The target is invertebrate-type lysozyme 6-like isoform X1 from Macrosteles quadrilineatus, and the sequence used may cover only one domain of the protein.

Target: MKRILVLVCLIYFSKAVYTKEHSQLVSEECLDCLCQLLTKCDLYRGCQNGDCGPFGVTMPFWEDAVGIQDQDGAKRNDPKLISEYEKCATDLICTTKAIQNYMELYKRDCNKDGVIDCLDFAAIHTQGPTGCLNQPFPEKKKNFMENCLEENMSGIYSVKMRELAELETVQQLQGDMSQCQYP

Starting binder: MAAASAAERREMLRFIRRLVDRYKNNGGRNDPRLRRLINRLLFRYYLRFGGDDPEYRALLAAMQ

Structure prediction before any mutation:
């Protein structure tokens, strides 16, 4: 009885950690559009130019997201901490959690439209939580995010699936037509 | 709910498999548009279903 109860608790705890511990403030659709905006969703990017991974996470960003205090900047010279940052920022699970944690920490209505939504999260990432209040989000980036979110509402991968299936069908028809006299 | 999610997961994984096979069989030609679509779908799969499935991990590795 006790061993069975402990196993059931461990199973529920693992499932709860998987499904309930993840912050969902930033929607799947928004995360998709953020990675497209930031790095063209390059999952294999690694670390370059002062940031890492598909969300372009910097070490200061990561420190805030995981709750590390680094008042004198000395922790940014610690090889162990640098390695932890780079591993997390390039790992899909860890970097996604870091985005959620950062946005939960700094969520705000940057564009003053009365809601906190994906446009605000894009502004917070690109301009910082203070900068997003003080400067307008660049129009090109705003339009990109709006178009990407609209594509997501209309089922973006379903549209791409249909386009690819149609292309495959056209290639078959073109092969058949090249064997037939036209007209 | 779990049954519907499992069916959706398998269908999406099957579609990603088809695109990866097309990408690798494209006569050695690098197709950056197809690669970008595959990367986006691999990320969408992850966001929805996680990354624990061995076939998913193999597809992710195949695109490195």

The site is a largely helical surface where a hydrophobic patch (target L31, C35, L43, F55, L92 and I93) adjoins the acidic E28, D32 and E151. The binder, a 64-residue minibinder with three helices, lays helix 2 across both. Helix 1 reaches target M161 and E168, while helix 3 and the tail rest on target Y44. All structures and binding outcomes here are predictions, untested by experiment. Edits always name binder positions, and each trial is made on and compared with the working design, the best so far.

Trial 1 is E8G+L37S+Y46N. Binder E8 has no lasting target contact, L37 rests on target L164, and Y46 lies against target L92 and I93, hydrogen bonding to the I93 backbone. The variant underperforms in silico. G8 and S37 make no stable contact, and N46 keeps only L92. Smaller, polar side chains probably cover these hydrophobic spots less well, and glycine may also loosen helix 1.

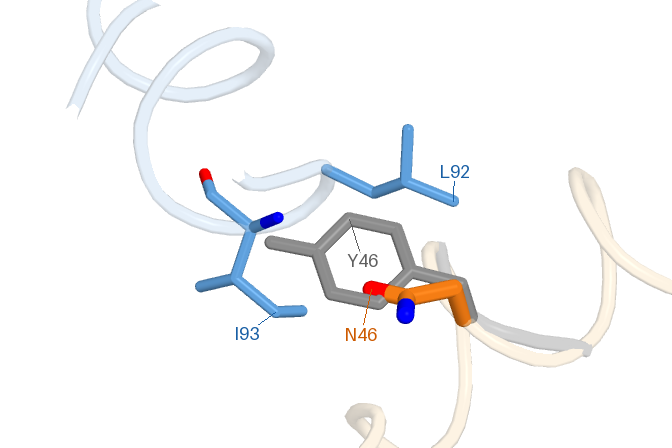
Y46N beside target L92 and I93, with the old binder laid onto the new pose; the old side chain is gray, the new one orange and target residues blue. Dashes in these pictures mark polar contacts in a single prediction; some don't hold up in repeat predictions, and the text doesn't count them.

Trial 2 makes R44Y+Q64F. Binder R44 forms a salt bridge with target D32 and a hydrogen bond to N152, while Q64 leans on target Y44. The pair is predicted to be very harmful. The binder shifts, its new tyrosine turning to target Y157 and M161 and F64 meeting target L43 and Y44. The bridge from binder R40 to target E151 also disappears. The new aromatic contacts apparently cannot make up for the lost charge pairing.

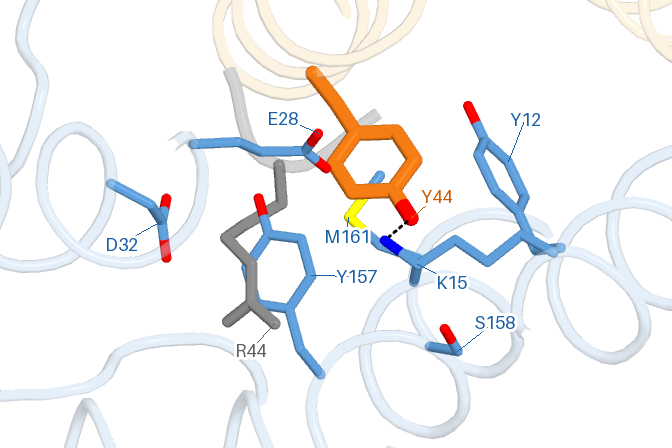
R44Y among target E28, D32, Y157 and M161.

Trial 3 tests R40F+F43L. Binder R40 bridges target D32 and E151 and lies along Q36; F43 sits among target C35, C41, L43, F55 and L92. This variant underperforms badly in silico. It has no reliable placement on the target, so new contacts cannot be read. Phenylalanine cannot pair with carboxylates and leucine fills less space, but the two effects are not separated here.

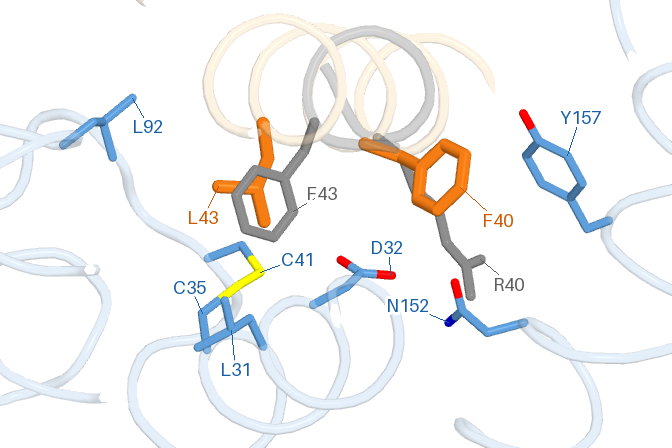
F43L and R40F with target L31, D32, C35, C41 and L92.

In trial 4, L37Q+L42S, the edited binder residues are one leucine on target L164 and another that just grazes target L43 and Y44. The predicted harm is large. Q37 finds no lasting partner, S42 only brushes target L43, and the binder moves, giving up its bridge to target E151 and its backbone hydrogen bond to Y44. These leucines may help seat helix 2 in a way polar residues do not.

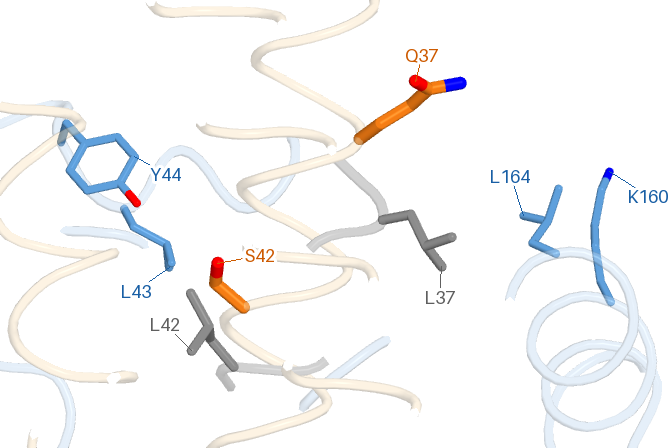
L37Q and L42S near target L43, Y44, K160 and L164.

Trial 5 combines L42Q+L47R. Binder L42 is at the fringe of target L43 and Y44, and L47 lies against target E28 and L31. In silico, the result falls far short of the working design. No dependable complex is modelled. Arginine might seem suited to E28, but it also brings a charge up to the nonpolar L31, a plausible cost alongside the loss of leucine at 42.

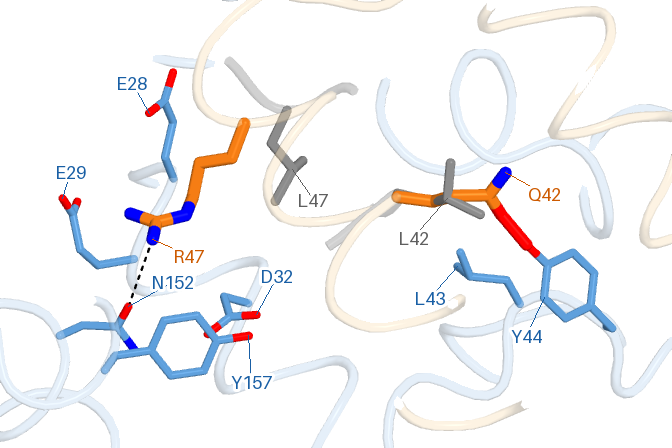
L47R and L42Q with target E28, D32, L43 and Y44.

Trial 6 is R48L+Q64M, replacing the binder arginine against target E28 and the glutamine on target Y44. It is predicted to be strongly harmful. M64 stays on that tyrosine, but L48 loses touch with the target, and the shifted binder drops contacts with target C41, D32 and E151. A positive charge near E28 may help hold helix 2 in register.

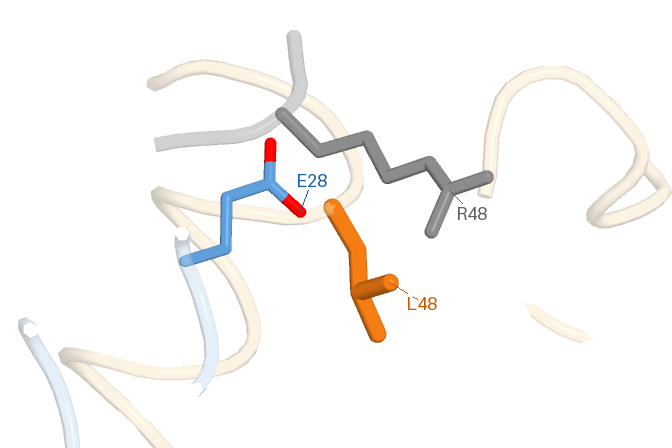
R48L beside target E28.

Trial 7 introduces two aromatics with L37F+Q64Y, where the original binder residues touch target L164 and Y44, respectively. The variant underperforms in silico. The pose changes, F37 lands on target M177, and Y64 remains on target Y44. The ring at 37 may be too bulky for the leucine's place, though the contacts give no clear explanation.

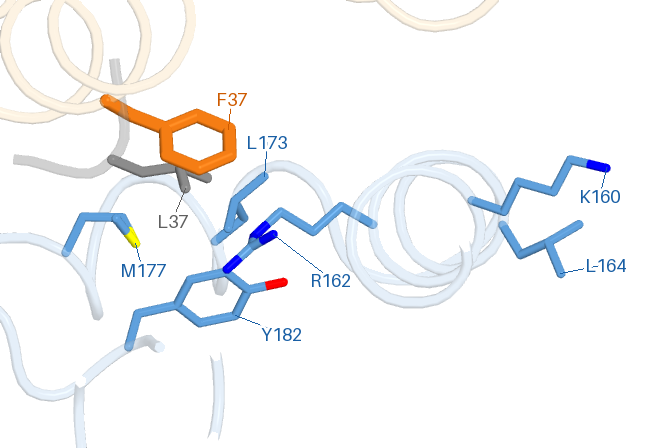
L37F near target L164, L173 and M177.

Trial 8, R40Q+Y46R, edits the binder arginine bridging target D32 and E151 and the tyrosine covering target L92 and I93. The edits are predicted to do severe harm. The binder's position becomes uncertain. The likely mismatch is twofold, as charge is removed from an acidic spot and added to a hydrophobic one.

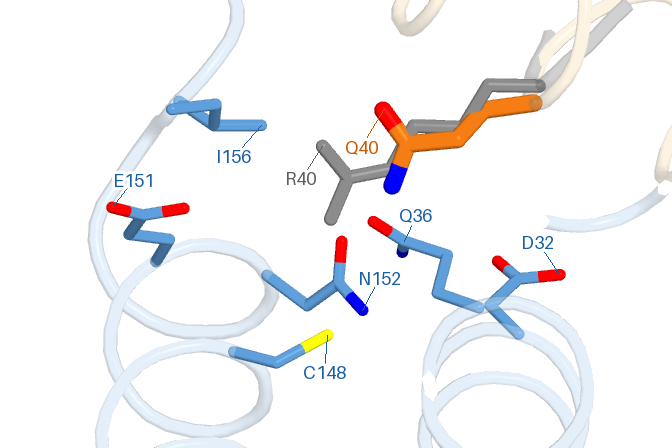
R40Q with target D32, Q36, E151 and N152.

Trial 9 applies R48M+Q64F at the binder's contacts with target E28 and Y44, respectively. It underperforms by a wide margin in silico. No trustworthy pose emerges. Methionine has much of arginine's reach without its charge, which again suggests that E28 favors a cation. However, both edits at 48 so far have come with an edit at 64, which could also be responsible.

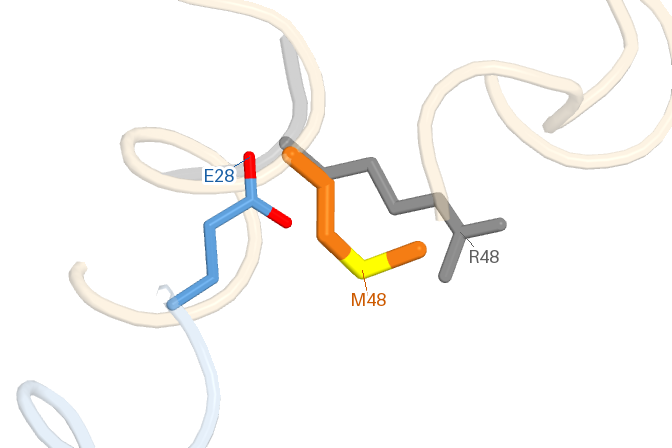
R48M next to target E28.

Trial 10 makes R44N+Y46V+L47R. In the binder, R44 engages target D32 and N152, Y46 covers L92 and I93, and L47 meets E28 and L31. Together the edits are predicted to be highly harmful. The model cannot settle on a complex. Asparagine cannot form the salt bridge, valine offers less surface than tyrosine, and arginine is a doubtful partner for L31; any of these could contribute.

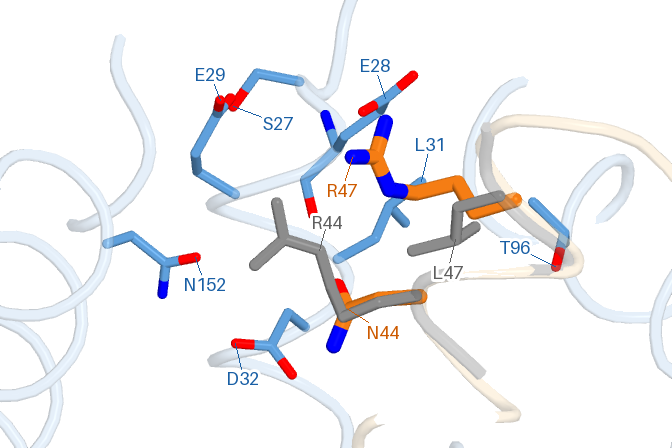
L47R and R44N near target E28, L31, D32 and N152, with the variant laid onto the earlier design's pose.

Trial 11 is L41F+L60E. Binder L41 only skims target Y157, while L60 rests on target Y44 and shares a backbone hydrogen bond with it. The variant heavily underperforms in silico. Its placement is unreliable. Glutamate may be a poor cover for the tyrosine ring, or the larger residue at 41 may crowd the interface.

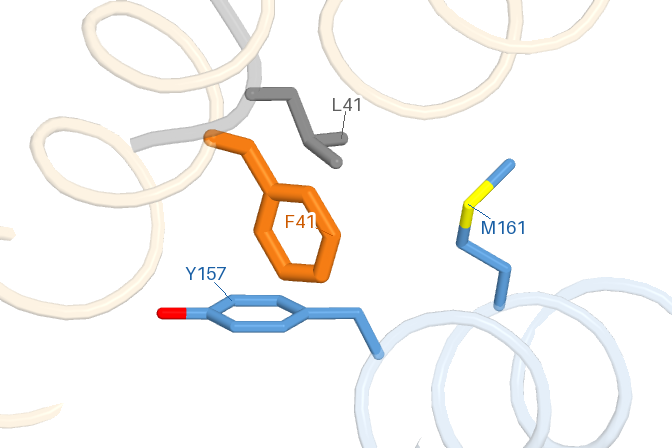
L41F with target Y157 and M161.

Trial 12, N26K+G51A, alters two binder loop residues, neither in regular contact with the target. The pair is predicted to be helpful. K26 and A51 also stay clear of the target, although binder L60 now reaches target L92. Alanine might stiffen its loop and lysine might complement the target's acidity, but the contacts do not establish a cause. Both edits enter the working design.

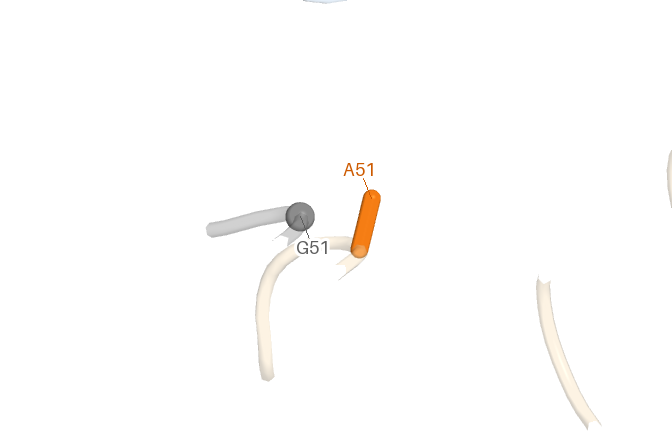
G51A, with no target residue close enough to be drawn.

Trial 13 tests R18A+R36Q. Binder R18 just brushes target E168, and R36 lies against target K40. The change is predicted to be harmless, performing about as well as the working design. The pose shifts, A18 has no lasting contact, and Q36 only grazes K40. Neither arginine appears essential in this setting. With no gain, the edits are not kept.

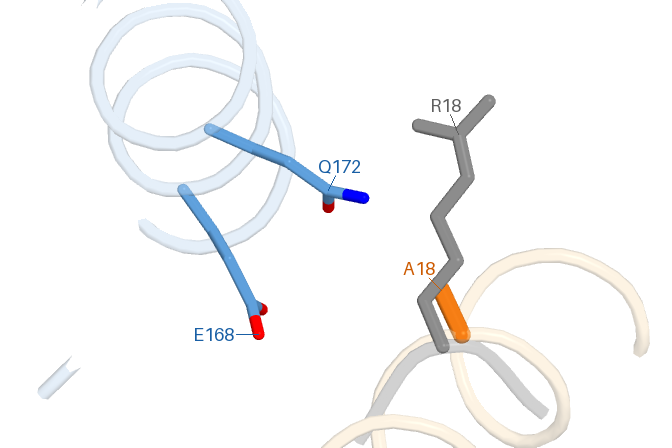
R18A near target E168 and Q172.

Trial 14 makes R18H+R44I. Besides the light touch of binder R18 on target E168, this affects R44, which bridges target D32, hydrogen bonds to N152 and now lies against Y157. The variant underperforms sharply in silico. Neither new residue holds a contact, and the displaced binder loses its packing on target Q36, K40 and M161. Since position 18 tolerated alanine, the loss of R44 is the likelier cause, consistent with the tyrosine and asparagine variants at 44.

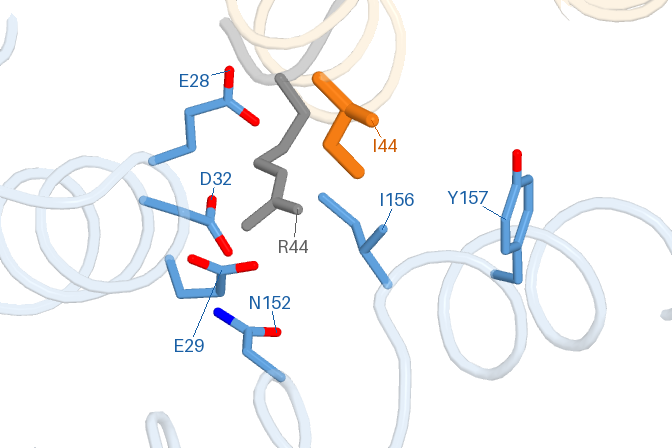
R44I among target E28, D32, N152 and Y157.

Trial 15 is Y46L+R48S. Binder Y46 covers target L92 and I93, while R48 now has only a faint contact with target E28. The predicted effect is very harmful. There is no convincing pose to inspect. Leucine keeps position 46 hydrophobic, so the ring's breadth may matter, or the charge at 48 may count for more than its faint contact suggests.

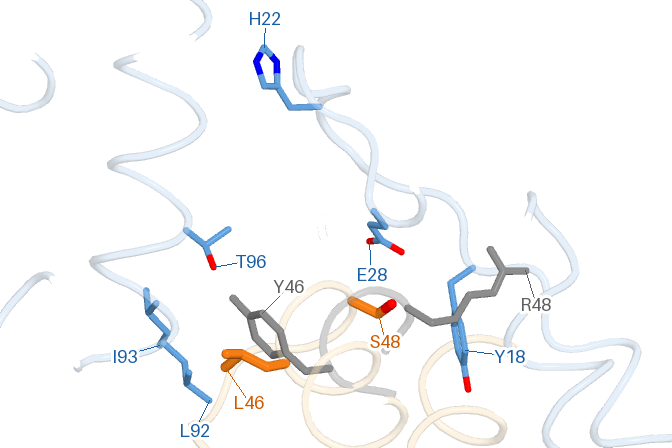
Y46L and R48S with target E28, L92, I93 and T96.

Trial 16 applies L42I+L47A. Binder L42 now rests on target L43, and L47 on target E28 and L31. In silico, this variant underperforms greatly. The binder has no well-defined position. Alanine probably leaves L31 uncovered, and beta-branched isoleucine suits a helix less well than leucine.

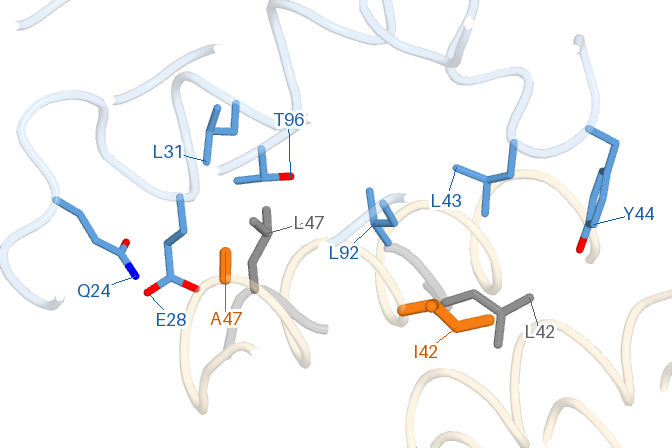
L47A and L42I near target E28, L31, L43 and Y44.

Trial 17 combines F15I+F43L+D52E. Binder F15 lies on target M161, L164 and A165; F43 touches target L31, D32, C35, C41, L43, F55 and L92; and D52 has no regular contact. The variant outperforms the working design in silico. In a shifted pose, I15 meets target R162 and A165, the new leucine keeps C35 and F55, and E52 stays free. Binder R14 gains a salt bridge to target E166, while R22 and N39 hydrogen bond to the backbones of target L164 and C41, respectively. Binder L60 loses its packing on target Y44 and L92.

The smaller side chains may let the helices settle where these polar bonds can form, though no single edit can be credited. Because leucine is accepted at 43 here, R40F becomes the stronger suspect in trial 3. All three edits are carried forward.

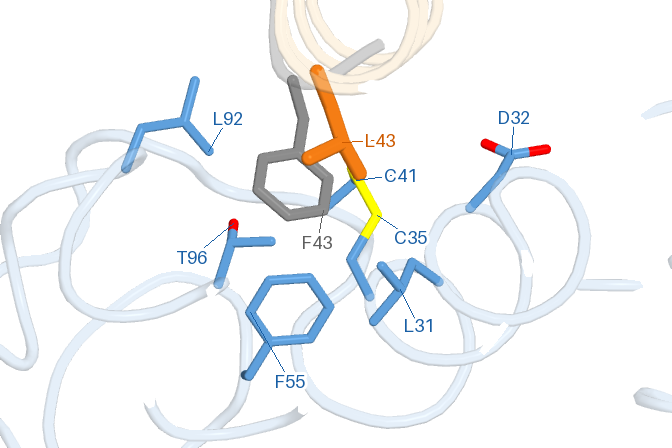
F43L with target L31, C35, C41, F55 and L92.

Trial 18 is R36Q+L60F. Binder R36 lies against target K40 and Q181, and L60 retains only its backbone hydrogen bond with target Y44. These edits are predicted to be helpful. Binder Q36 stays on K40, while F60 keeps the hydrogen bond and packs against target L43, Y44 and L92. The larger ring plausibly fills space left by the previous shift, and glutamine removes a positive charge beside a lysine. R36Q brought no gain in trial 13, which points toward L60F without isolating it. Both are kept.

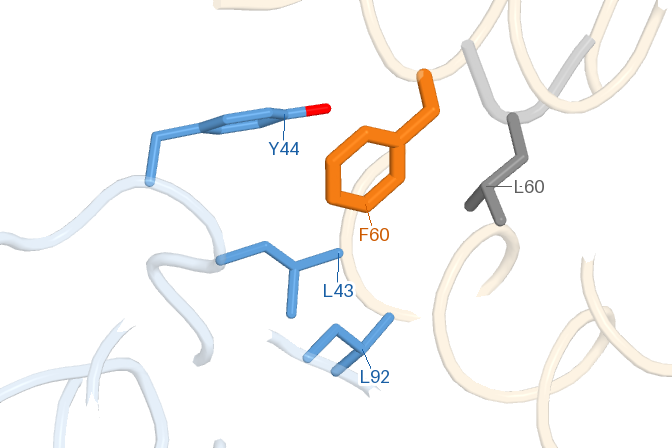
L60F against target L43, Y44 and L92.

The best design overall carries F15I+N26K+R36Q+F43L+G51A+D52E+L60F. It far outperforms the starting binder in silico, and its interface is predicted with confidence.

Final binder: MAAASAAERREMLRIIRRLVDRYKNKGGRNDPRLRQLINRLLLRYYLRFGAEDPEYRALFAAMQ

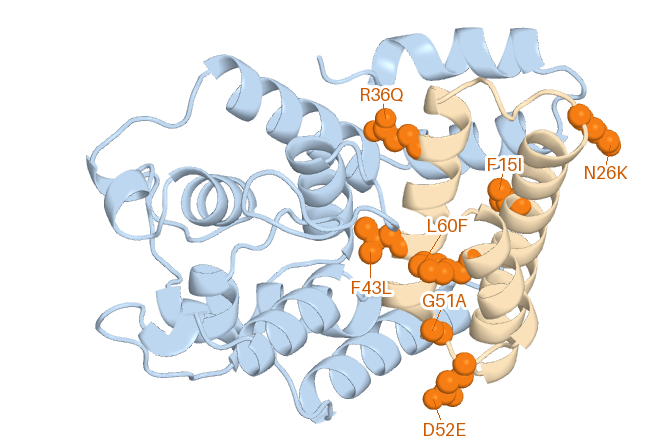
The final complex, with the target pale blue, the binder pale orange and side chains that differ from the start as orange spheres.

The predictions favor a helix 2 that matches charge to the acidic patch and nonpolar surface to its neighbor. In the final model, binder R40 bridges target D32, R44 bridges E28 and D32 and hydrogen bonds to N152, and R48 bridges E28. On the hydrophobic side, they favor tyrosine at binder 46 over target L92, I93 and T96, and leucine at 47 against L31. Leucines also suit binder 37 and 41, on target M161, and 42, on target L43. Position 43 accepts leucine or phenylalanine against target C35 and F55.

At the flanks, the favored design has phenylalanine at binder 60 against target L43, Y44 and L92, and isoleucine at 15 on target A165. Helix 1 adds salt bridges from binder E11, R14 and R18 to target R162, E166 and E168, respectively, and hydrogen bonds from R22 to the nearby target backbone.

The predictions argue against neutralizing binder 40, 44 or 48, placing polar or charged side chains at 37, 42, 46, 47 or 60, and shrinking 46 or 47. Hydrophobic or aromatic replacements at 64 appear only in variants that underperform. Since every trial changes several residues, these preferences for individual positions remain inferences.